Target, an MSP domain-containing protein from a Desulfobacteraceae bacterium: MNPKVARLIGQAGDTIETDITITPPAINKFDITSVEAKDGAHIRFKMGEKVKSDPQRFILHISNLKPDPGRYFDKITLTTTSTLSPEISIRVFGIIREK

Starting binder, a nanobody of 113 residues: EVQLVESGGGVVQPGGSLRLSCVASRIPVSRYSMAWYRQTPGNQRDWLATIFRYGWTNYADSVKGRFTVSRDNAKNTVYLQMNSLRPEDTALYYCRDQRTGYWGQGTLVTVSS

A model of the two together, with the target as the first chain:
Amino acid sequence: MNPKVARLIGQAGDTIETDITITPPAINKFDITSVEAKDGAHIRFKMGEKVKSDPQRFILHISNLKPDPGRYFDKITLTTTSTLSPEISIRVFGIIREK
Amino acid sequence: EVQLVESGGGVVQPGGSLRLSCVASRIPVSRYSMAWYRQTPGNQRDWLATIFRYGWTNYADSVKGRFTVSRDNAKNTVYLQMNSLRPEDTALYYCRDQRTGYWGQGTLVTVSS
């Protein structure tokens, strides 16, 4: 399956955000027990509110914190209550351009 | 090395309340996800609640609405407020640093009439 990737691409000074959706399969329902960044220096992340029509879906909001042009890489690891999918990894790429 | 010390366990009647504390050393509790688990004899540790780096929280369905996780960054302490306790909440309660995986020694909660 394709790995999850968050791309934060934009100009320095702009608000640069992206969302990653995690949908547990109906036969493997789980909760998220942690969310940690490997580095964490250039990103902020927050789990969004559950959607009532699909309470098993998780939305992770990811924002760029880098103020100046440059590139960065990070990894967010979520742990779950699932024995089948105990970890979910999200690779994060930031490409912050000059205005 | 990270050290986590739980306290606040004891014996309470059904319907009662307890507040557990987890004092951390060598890490700021505000930096990583901190979680509470519980364990009964012969079973795996069950996740109960997490307070994440930016202050948002998540709870297992079995405790949602009854338990509240919080932290005091100045005291480097994570709390679990447990209300409306039931006999099935009887367990050894652990806090855990979710990034490094270190566990405390646990604090025993007994709910019985």
């Amino acid at each position: 399956m394709n790995p999850k990737v968050a791309r934060l691409i934009g100009q320095a000074g702009d608000t640069i955000e992206t969302d990653i959706t995690i949908t547990p399969p109906a036969i493997n329902k789980f909760d998220i027990t942690s969310v940690e960044a490997k580095d964490g220096a250039h990103i902020r992340f927050k789990m969004g509110e559950k959607v009532k029509s699909d309470p098993q879906r998780f939305i992770l909001h990811i924002s760029n914190l880098k103020p100046d042009p440059g590139r960065y890489f990070d990894k967010i690891t979520l742990t779950t209550t699932s024995t089948l999918s105990p970890e979910i990894s999200i690779r994060v790429f930031g490409i912050i351009r000059e205005k | 090395e990270v050290q986590l010390v739980e306290s606040g366990g004891g014996v309470v009647q059904p319907g009662g309340s307890l507040r557990l504390s987890c004092v951390a050393s060598r890490i700021p509790v505000s930096r990583y996800s901190m979680a509470w688990y519980r364990q009964t004899p012969g079973n795996q540790r069950d996740w109960l609640a997490t307070i994440f780096r930016y202050g948002w929280t998540n709870y297992a369905d079995s405790v949602k609405g009854r338990f509240t996780v919080s932290r005091d960054n100045a005291k480097n302490t994570v709390y679990l407020q447990m209300n409306s306790l039931r006999p099935e909440d009887t367990a050894l309660y652990y806090c855990r640093d979710q990034r490094t995986g270190y566990w405390g020694q646990g604090t025993l909660v007994t709910v019985s009439s």

The site is a patch of strands comprising target T33 to E36, I43 to M47 and F58, bordered by loop residues D31, I32, K50 and T81. The binder meets it with all three CDRs and its framework W47. Numbering is sequential along each chain and follows no antibody scheme. All structures and binding effects here are computed, and none is measured.

## Y to S at position 54

Compared with the starting binder, the variant carrying Y to S at position 54 shows a large predicted loss of affinity. In CDR2, Y54 lies against target R44 and F45 and hydrogen bonds to the backbone of I43. With serine, no reliable complex emerges, probably because so short a side chain cannot replace the ring's packing surface.

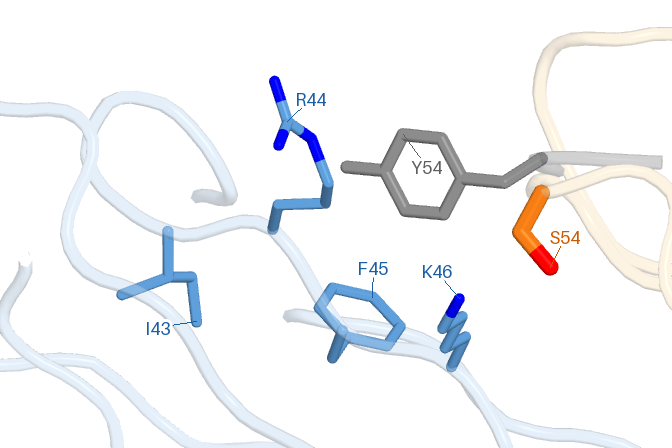
Y to S at binder position 54, with the old side chain in gray, the new one in orange and target I43, R44, F45 and K46 in blue. Each close-up shows one of several predicted models, with close polar atoms joined by dashes; only those that persist from model to model count as bonds in the text.

## Y to H at position 32

The model suggests that Y to H at position 32 leaves affinity higher than before. The CDR1 tyrosine rests against target E36, whereas histidine only grazes it, and binder R99 gains a salt bridge to that glutamate. The smaller ring may give the charges room to pair. This variant becomes the running best.

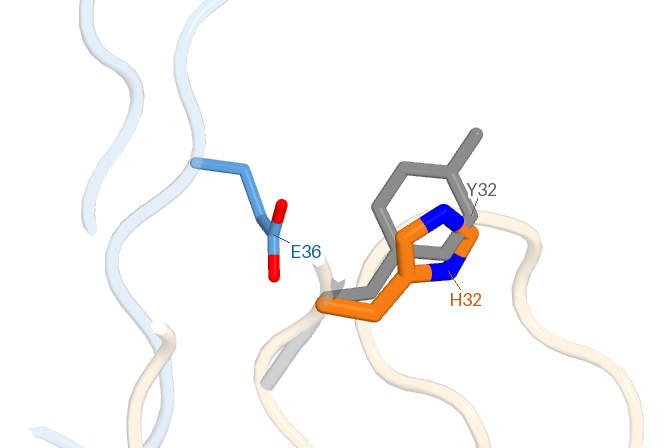
Y to H at binder position 32, beside target E36.

## R to Y at position 99

In the model, R to Y at position 99 appears to impair binding. The CDR3 arginine packs against target E36, forms the salt bridge with it, and hydrogen bonds to the backbone of A37 and K38. Tyrosine keeps only the packing, and binder K64 now sits near the similarly charged target K50. The lost polar contacts are the likeliest cost, and R99 stays.

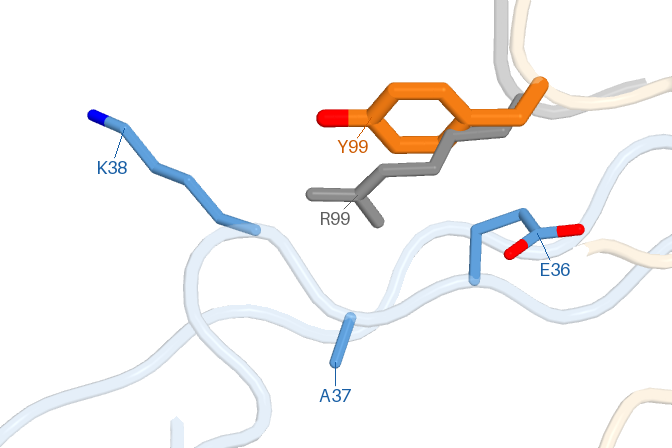
R to Y at binder position 99, with target E36, A37 and K38.

## Y to R at position 54

This variant carries Y to R at position 54, and the computed verdict is strongly destabilizing for binding. No dependable pose is found. Arginine is long, but it lacks the aromatic face that tyrosine presents to target R44 and F45, and its charge may be unwelcome beside R44. Y54 is retained.

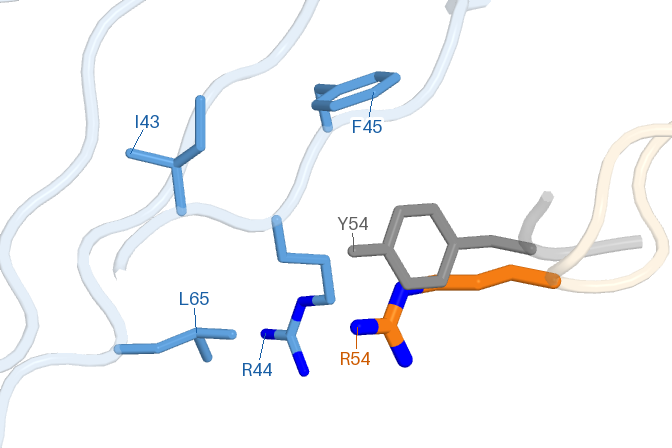
Y to R at binder position 54, with target I43, R44, F45 and L65.

## T to D at position 50

The variant with T to D at position 50 is predicted to bind far less tightly than the running best. Binder T50, in CDR2, touches target T33 and hydrogen bonds to its backbone. The aspartate variant cannot be placed with confidence. A carboxylate is probably a poor substitute for a hydroxyl against this strand, since it is costly to bury.

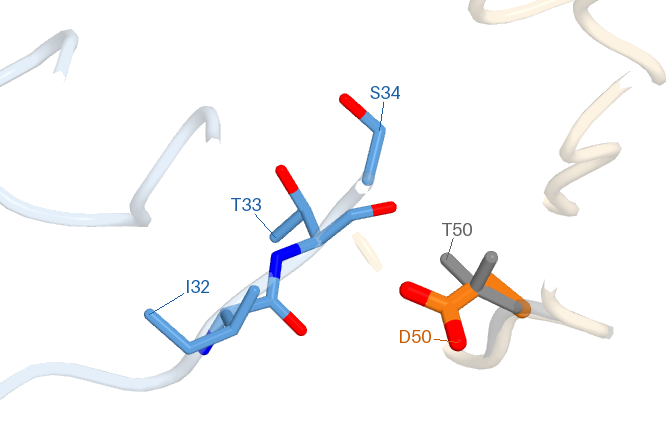
T to D at binder position 50, with the variant overlaid on the earlier pose near target I32, T33 and S34.

## F to Y at position 52

Replacing F with Y at position 52 greatly weakens predicted binding. The CDR2 phenylalanine lies across target T33, S34 and V35, and adding a single hydroxyl leaves no credible complex. The ring's tip may occupy a tight, nonpolar space with no partner for a polar group. The running best is unchanged.

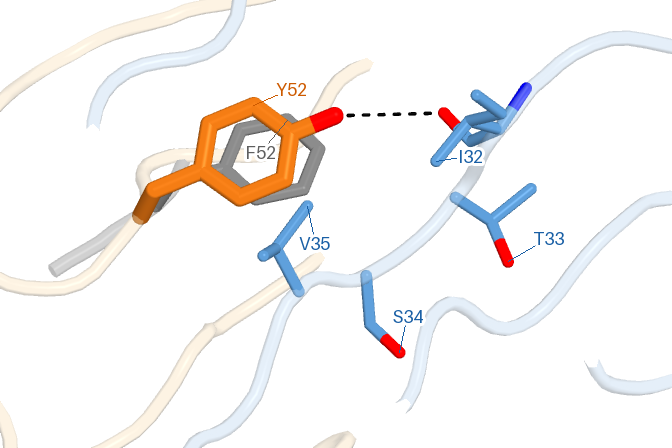
F to Y at binder position 52, with target I32, T33, S34 and V35.

## N to K at position 58

In comparison to the running best, the binder carrying N to K at position 58 shows a steep drop in computed affinity. The CDR2 asparagine hydrogen bonds to the backbone of target I32, while the lysine variant has no trustworthy pose. Repulsion from nearby target K50 is a plausible cause, and N58 remains.

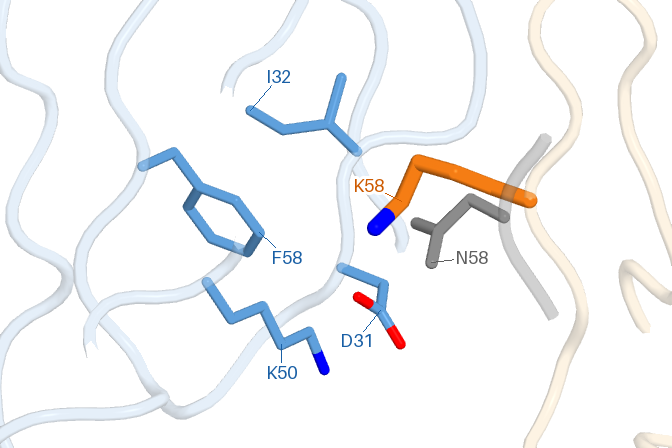
N to K at binder position 58, with target D31, I32, K50 and F58.

## S to Q at position 33

The model suggests that S to Q at position 33 leaves affinity much lower than before. Binder S33, in CDR1, nestles against target S34, hydrogen bonds to the backbone of V35, and makes two hydrogen bonds to E36, one through its own backbone. Glutamine yields no reliable pose. It is also polar, so the likely problem is length where the chains approach so closely.

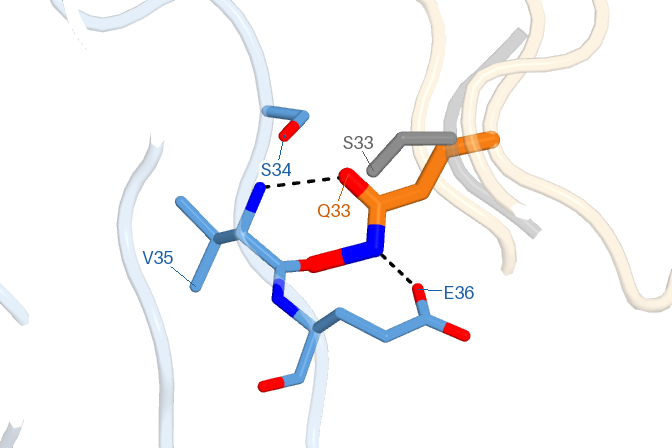
S to Q at binder position 33, with target S34, V35 and E36.

## T to V at position 50

T to V at position 50 appears to impair modelled binding severely, and no convincing complex forms. Valine has nearly the shape of threonine, with a methyl in place of the hydroxyl. Together with the aspartate result, this suggests that the hydroxyl and its bond to the backbone of target T33 are what matter. T50 stays.

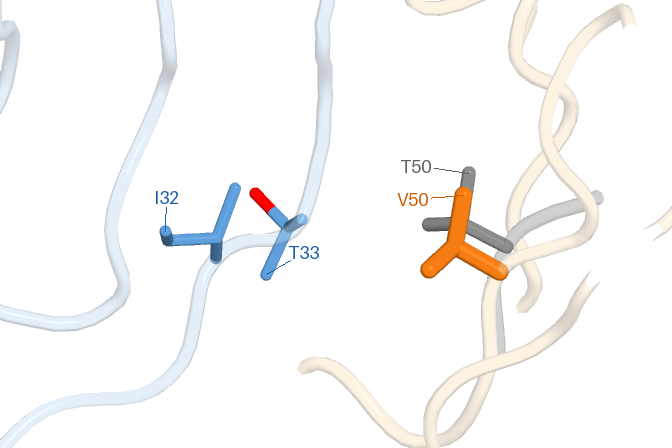
T to V at binder position 50, with target I32 and T33.

## F to L at position 52

The replacement here is F to L at position 52, and it is predicted to be strongly stabilizing for binding. Leucine keeps target S34 and V35, gives up T33 and reaches M47. Its neighbors shift too. Binder W56 leaves target V35 and K46, and gains packing against K50 and a hydrogen bond to the backbone of G48. Binder Y54 picks up target K46 but loses its bond to I43.

A compact, nonpolar side chain may let CDR2 settle better around target M47. This variant is the new running best.

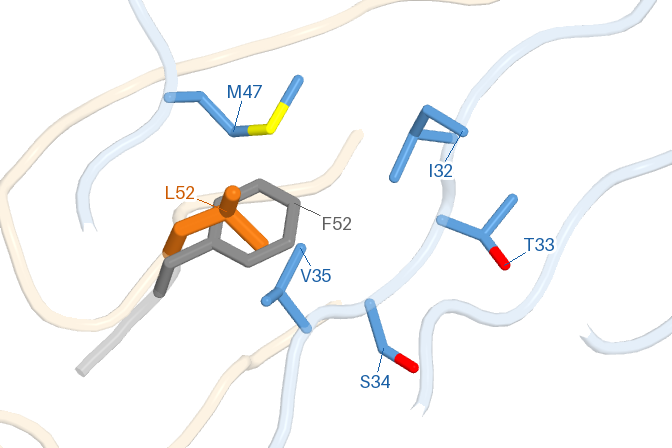
F to L at binder position 52, with target I32, T33, S34, V35 and M47.

## Replacements at positions 52, 56, 98 and 100

This variant combines L to F at position 52, W to S at position 56, Q to G at position 98 and T to H at position 100. It is predicted to bind more tightly than the running best.

The restored F52 keeps leucine's contacts with target S34, V35 and M47 and adds I32. Binder W56 covers target I32, M47, K50 and F58 and bonds to the G48 backbone, and serine trades all this for a hydrogen bond to the M47 backbone. In CDR3, Q98 bonds to the backbone of target T33 and packs against S34, whereas glycine only brushes S34 and E36. Neither residue at position 100 holds a lasting contact.

Elsewhere, binder H32 gains packing and a hydrogen bond with target E36, binder S33 loses one of its bonds to E36, and binder N58 loses its contacts with target K50. Removing bulk may allow a closer fit, but this variant alone cannot assign the credit. All four replacements are carried forward.

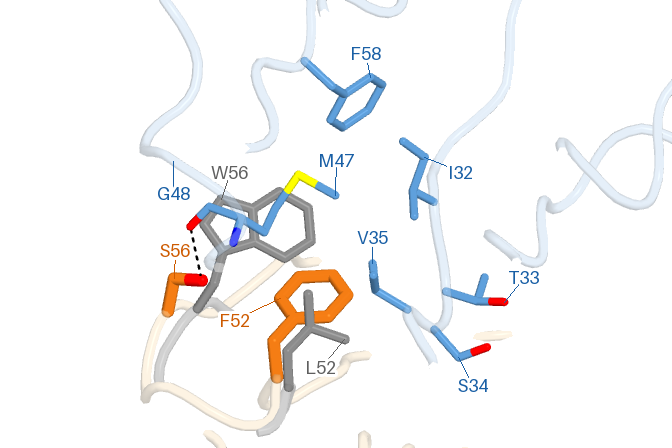
L to F at binder position 52 and W to S at position 56, with target I32, T33, S34, V35, M47, G48 and F58.

## Y to A at position 54

Y to A at position 54 weakens predicted binding. Tyrosine now spans target R44, F45 and K46, while alanine reaches only K46, and binder N58 loses a hydrogen bond to target D31. The complex survives, but as with serine and arginine, the missing aromatic surface probably explains the loss. Y54 is kept.

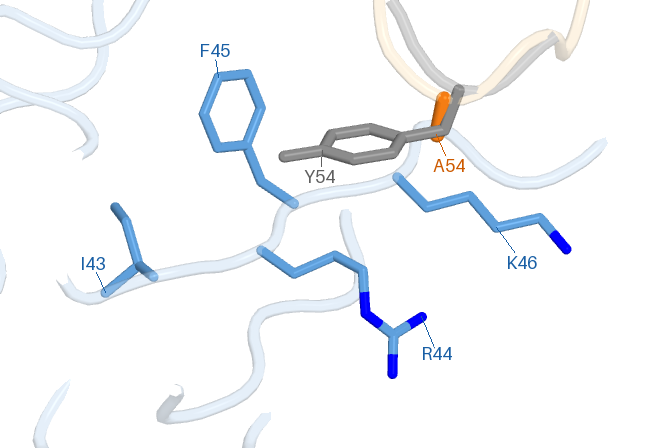
Y to A at binder position 54, with target I43, R44, F45 and K46.

## Y to H at position 59

Relative to the running best, the binder carrying Y to H at position 59 shows essentially no change in predicted affinity. Neither side chain makes steady contact with the target, which fits a CDR2 position outside the interface. The replacement is not adopted.

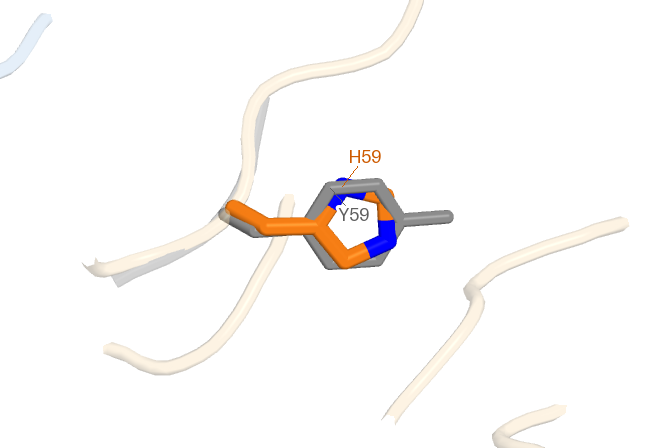
Y to H at binder position 59, with no target residue near enough to draw.

## S to Y at position 33

The model suggests that S to Y at position 33 leaves affinity far lower than before. Serine still touches target S34 and hydrogen bonds to V35 and E36, whereas tyrosine gives no dependable pose. Like glutamine, it is probably too large to let CDR1 lie against the strand.

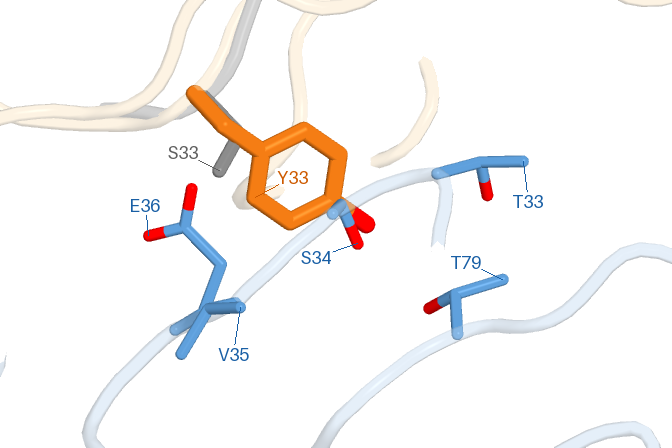
S to Y at binder position 33, with the variant overlaid on the earlier pose near target T33, S34, V35, E36 and T79.

## G to W at position 98

G to W at position 98 appears to impair computed binding badly. Glycine makes only glancing contact with target S34 and E36, and the tryptophan variant cannot be positioned reliably. Such light contact evidently need not mean free space, and the indole probably crowds the strand. G98 stays.

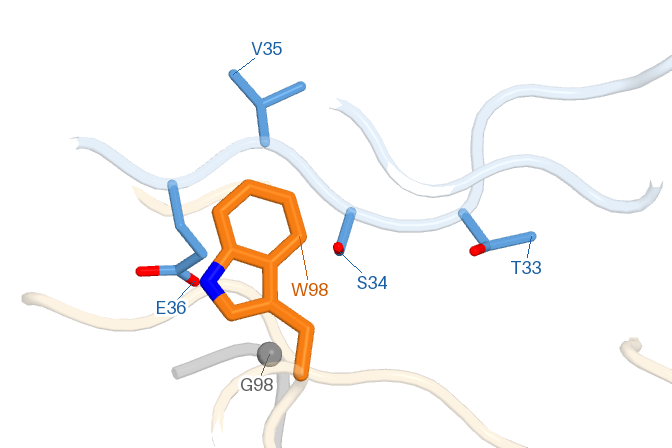
G to W at binder position 98, with the variant overlaid on the earlier pose near target T33, S34, V35 and E36.

## N to L at position 58

This variant carries N to L at position 58, and the modelled effect on binding is about neutral. Asparagine hydrogen bonds to target D31 and the backbone of I32. Leucine instead packs against target K50 and F58, while binder D61 gains a salt bridge to K50. The exchanges seem to balance, suggesting that lysine's earlier trouble lies more in its charge than in a lost hydrogen bond. The running best keeps N58.

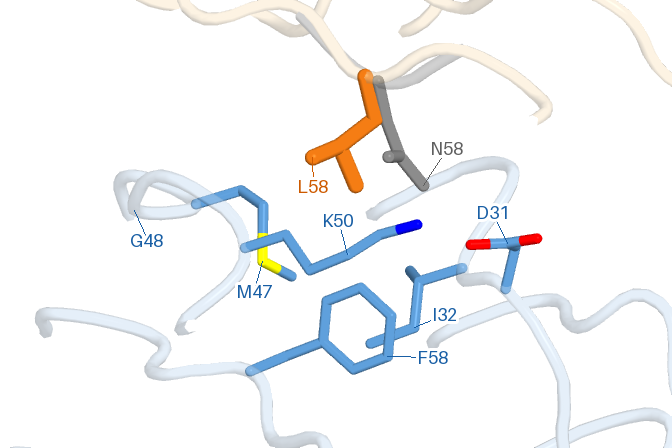
N to L at binder position 58, with target D31, I32, M47, G48, K50 and F58.

## F to M at position 52

The variant with F to M at position 52 is expected to bind much less tightly than the running best. Phenylalanine contacts target I32, S34, V35 and M47. With methionine the binder takes a different pose, in which this residue keeps S34 and V35 but otherwise meets E36, T77 and T79. Being nonpolar is apparently insufficient, and the firmer shape of phenylalanine or leucine may hold the binder in place. F52 remains.

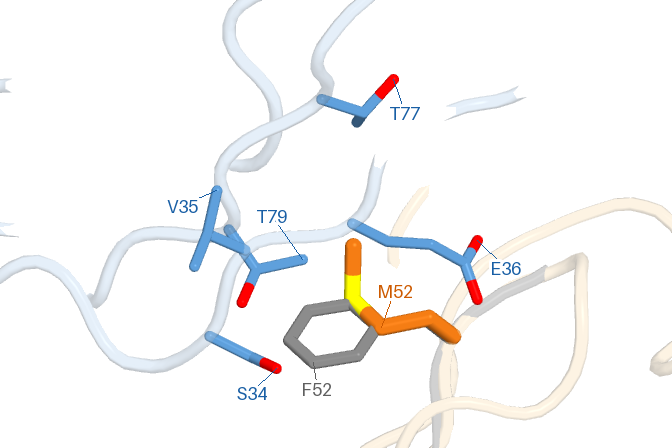
F to M at binder position 52, with the earlier binder overlaid on the variant's pose near target S34, V35, E36, T77 and T79.

## G to Q at position 98

G to Q at position 98 weakens binding in the model. Glutamine recovers its hydrogen bond to the backbone of target T33 and its packing against S34. Binder S33 regains a bond to target E36 and binder R99 packs against it, while binder H32 loses its packing there.

The mostly added contacts do not explain the decline, though crowding would fit both this result and the tryptophan one. Because this reversal isolates one of the four combined replacements, it shows that glycine helps in the present background. G98 is kept.

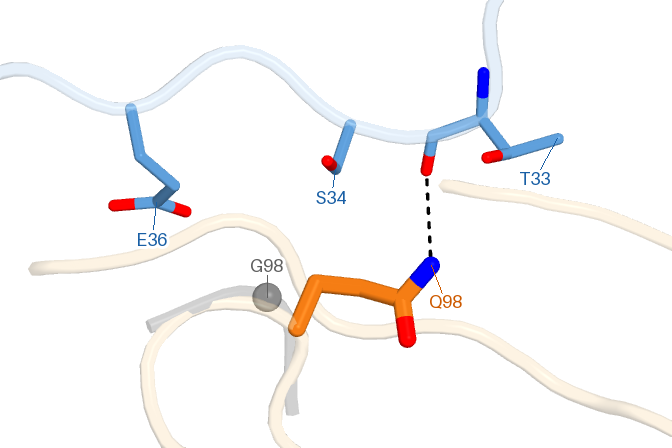
G to Q at binder position 98, with target T33, S34 and E36.

## The resulting design

The best design overall comes from the four-replacement variant: EVQLVESGGGVVQPGGSLRLSCVASRIPVSRHSMAWYRQTPGNQRDWLATIFRYGSTNYADSVKGRFTVSRDNAKNTVYLQMNSLRPEDTALYYCRDGRHGYWGQGTLVTVSS

It differs from the start by Y to H at position 32, W to S at position 56, Q to G at position 98 and T to H at position 100. Its interface is modelled with confidence, and it is predicted to bind far better than the starting binder.

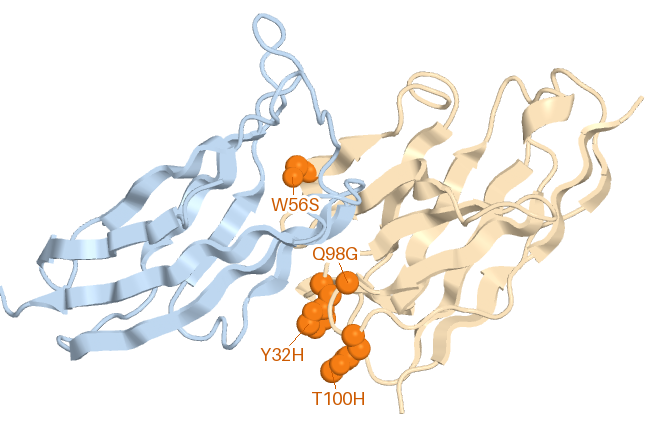
The whole complex, with the target in pale blue, the binder in pale orange and the side chains that differ from the start as orange spheres.

## What this target wants from a binder

The predictions favor a close fit along target T33 to E36, with a small serine at binder position 33, the threonine hydroxyl at 50 and glycine at 98. Beside target E36, they prefer histidine to tyrosine at binder position 32. They also prefer arginine to tyrosine at 99, although R99 has no steady contact in the final design.

In CDR2, the predictions favor phenylalanine or leucine at 52, against target V35 and M47, and tyrosine at 54, across target R44 to K46. Position 58 accepts asparagine or leucine, and 59 tolerates histidine. Binder W47 packs against target D31, T33 and T81 but is never varied, and S56 and H100 are not tested individually.

The replacements to avoid, on these predictions, are larger side chains at binder positions 33 and 98, loss of the hydroxyl at 50, tyrosine or methionine at 52, and loss of the ring at 54. Lysine at 58 is also disfavored, probably because of target K50, which already has binder K64 as a like-charged neighbor.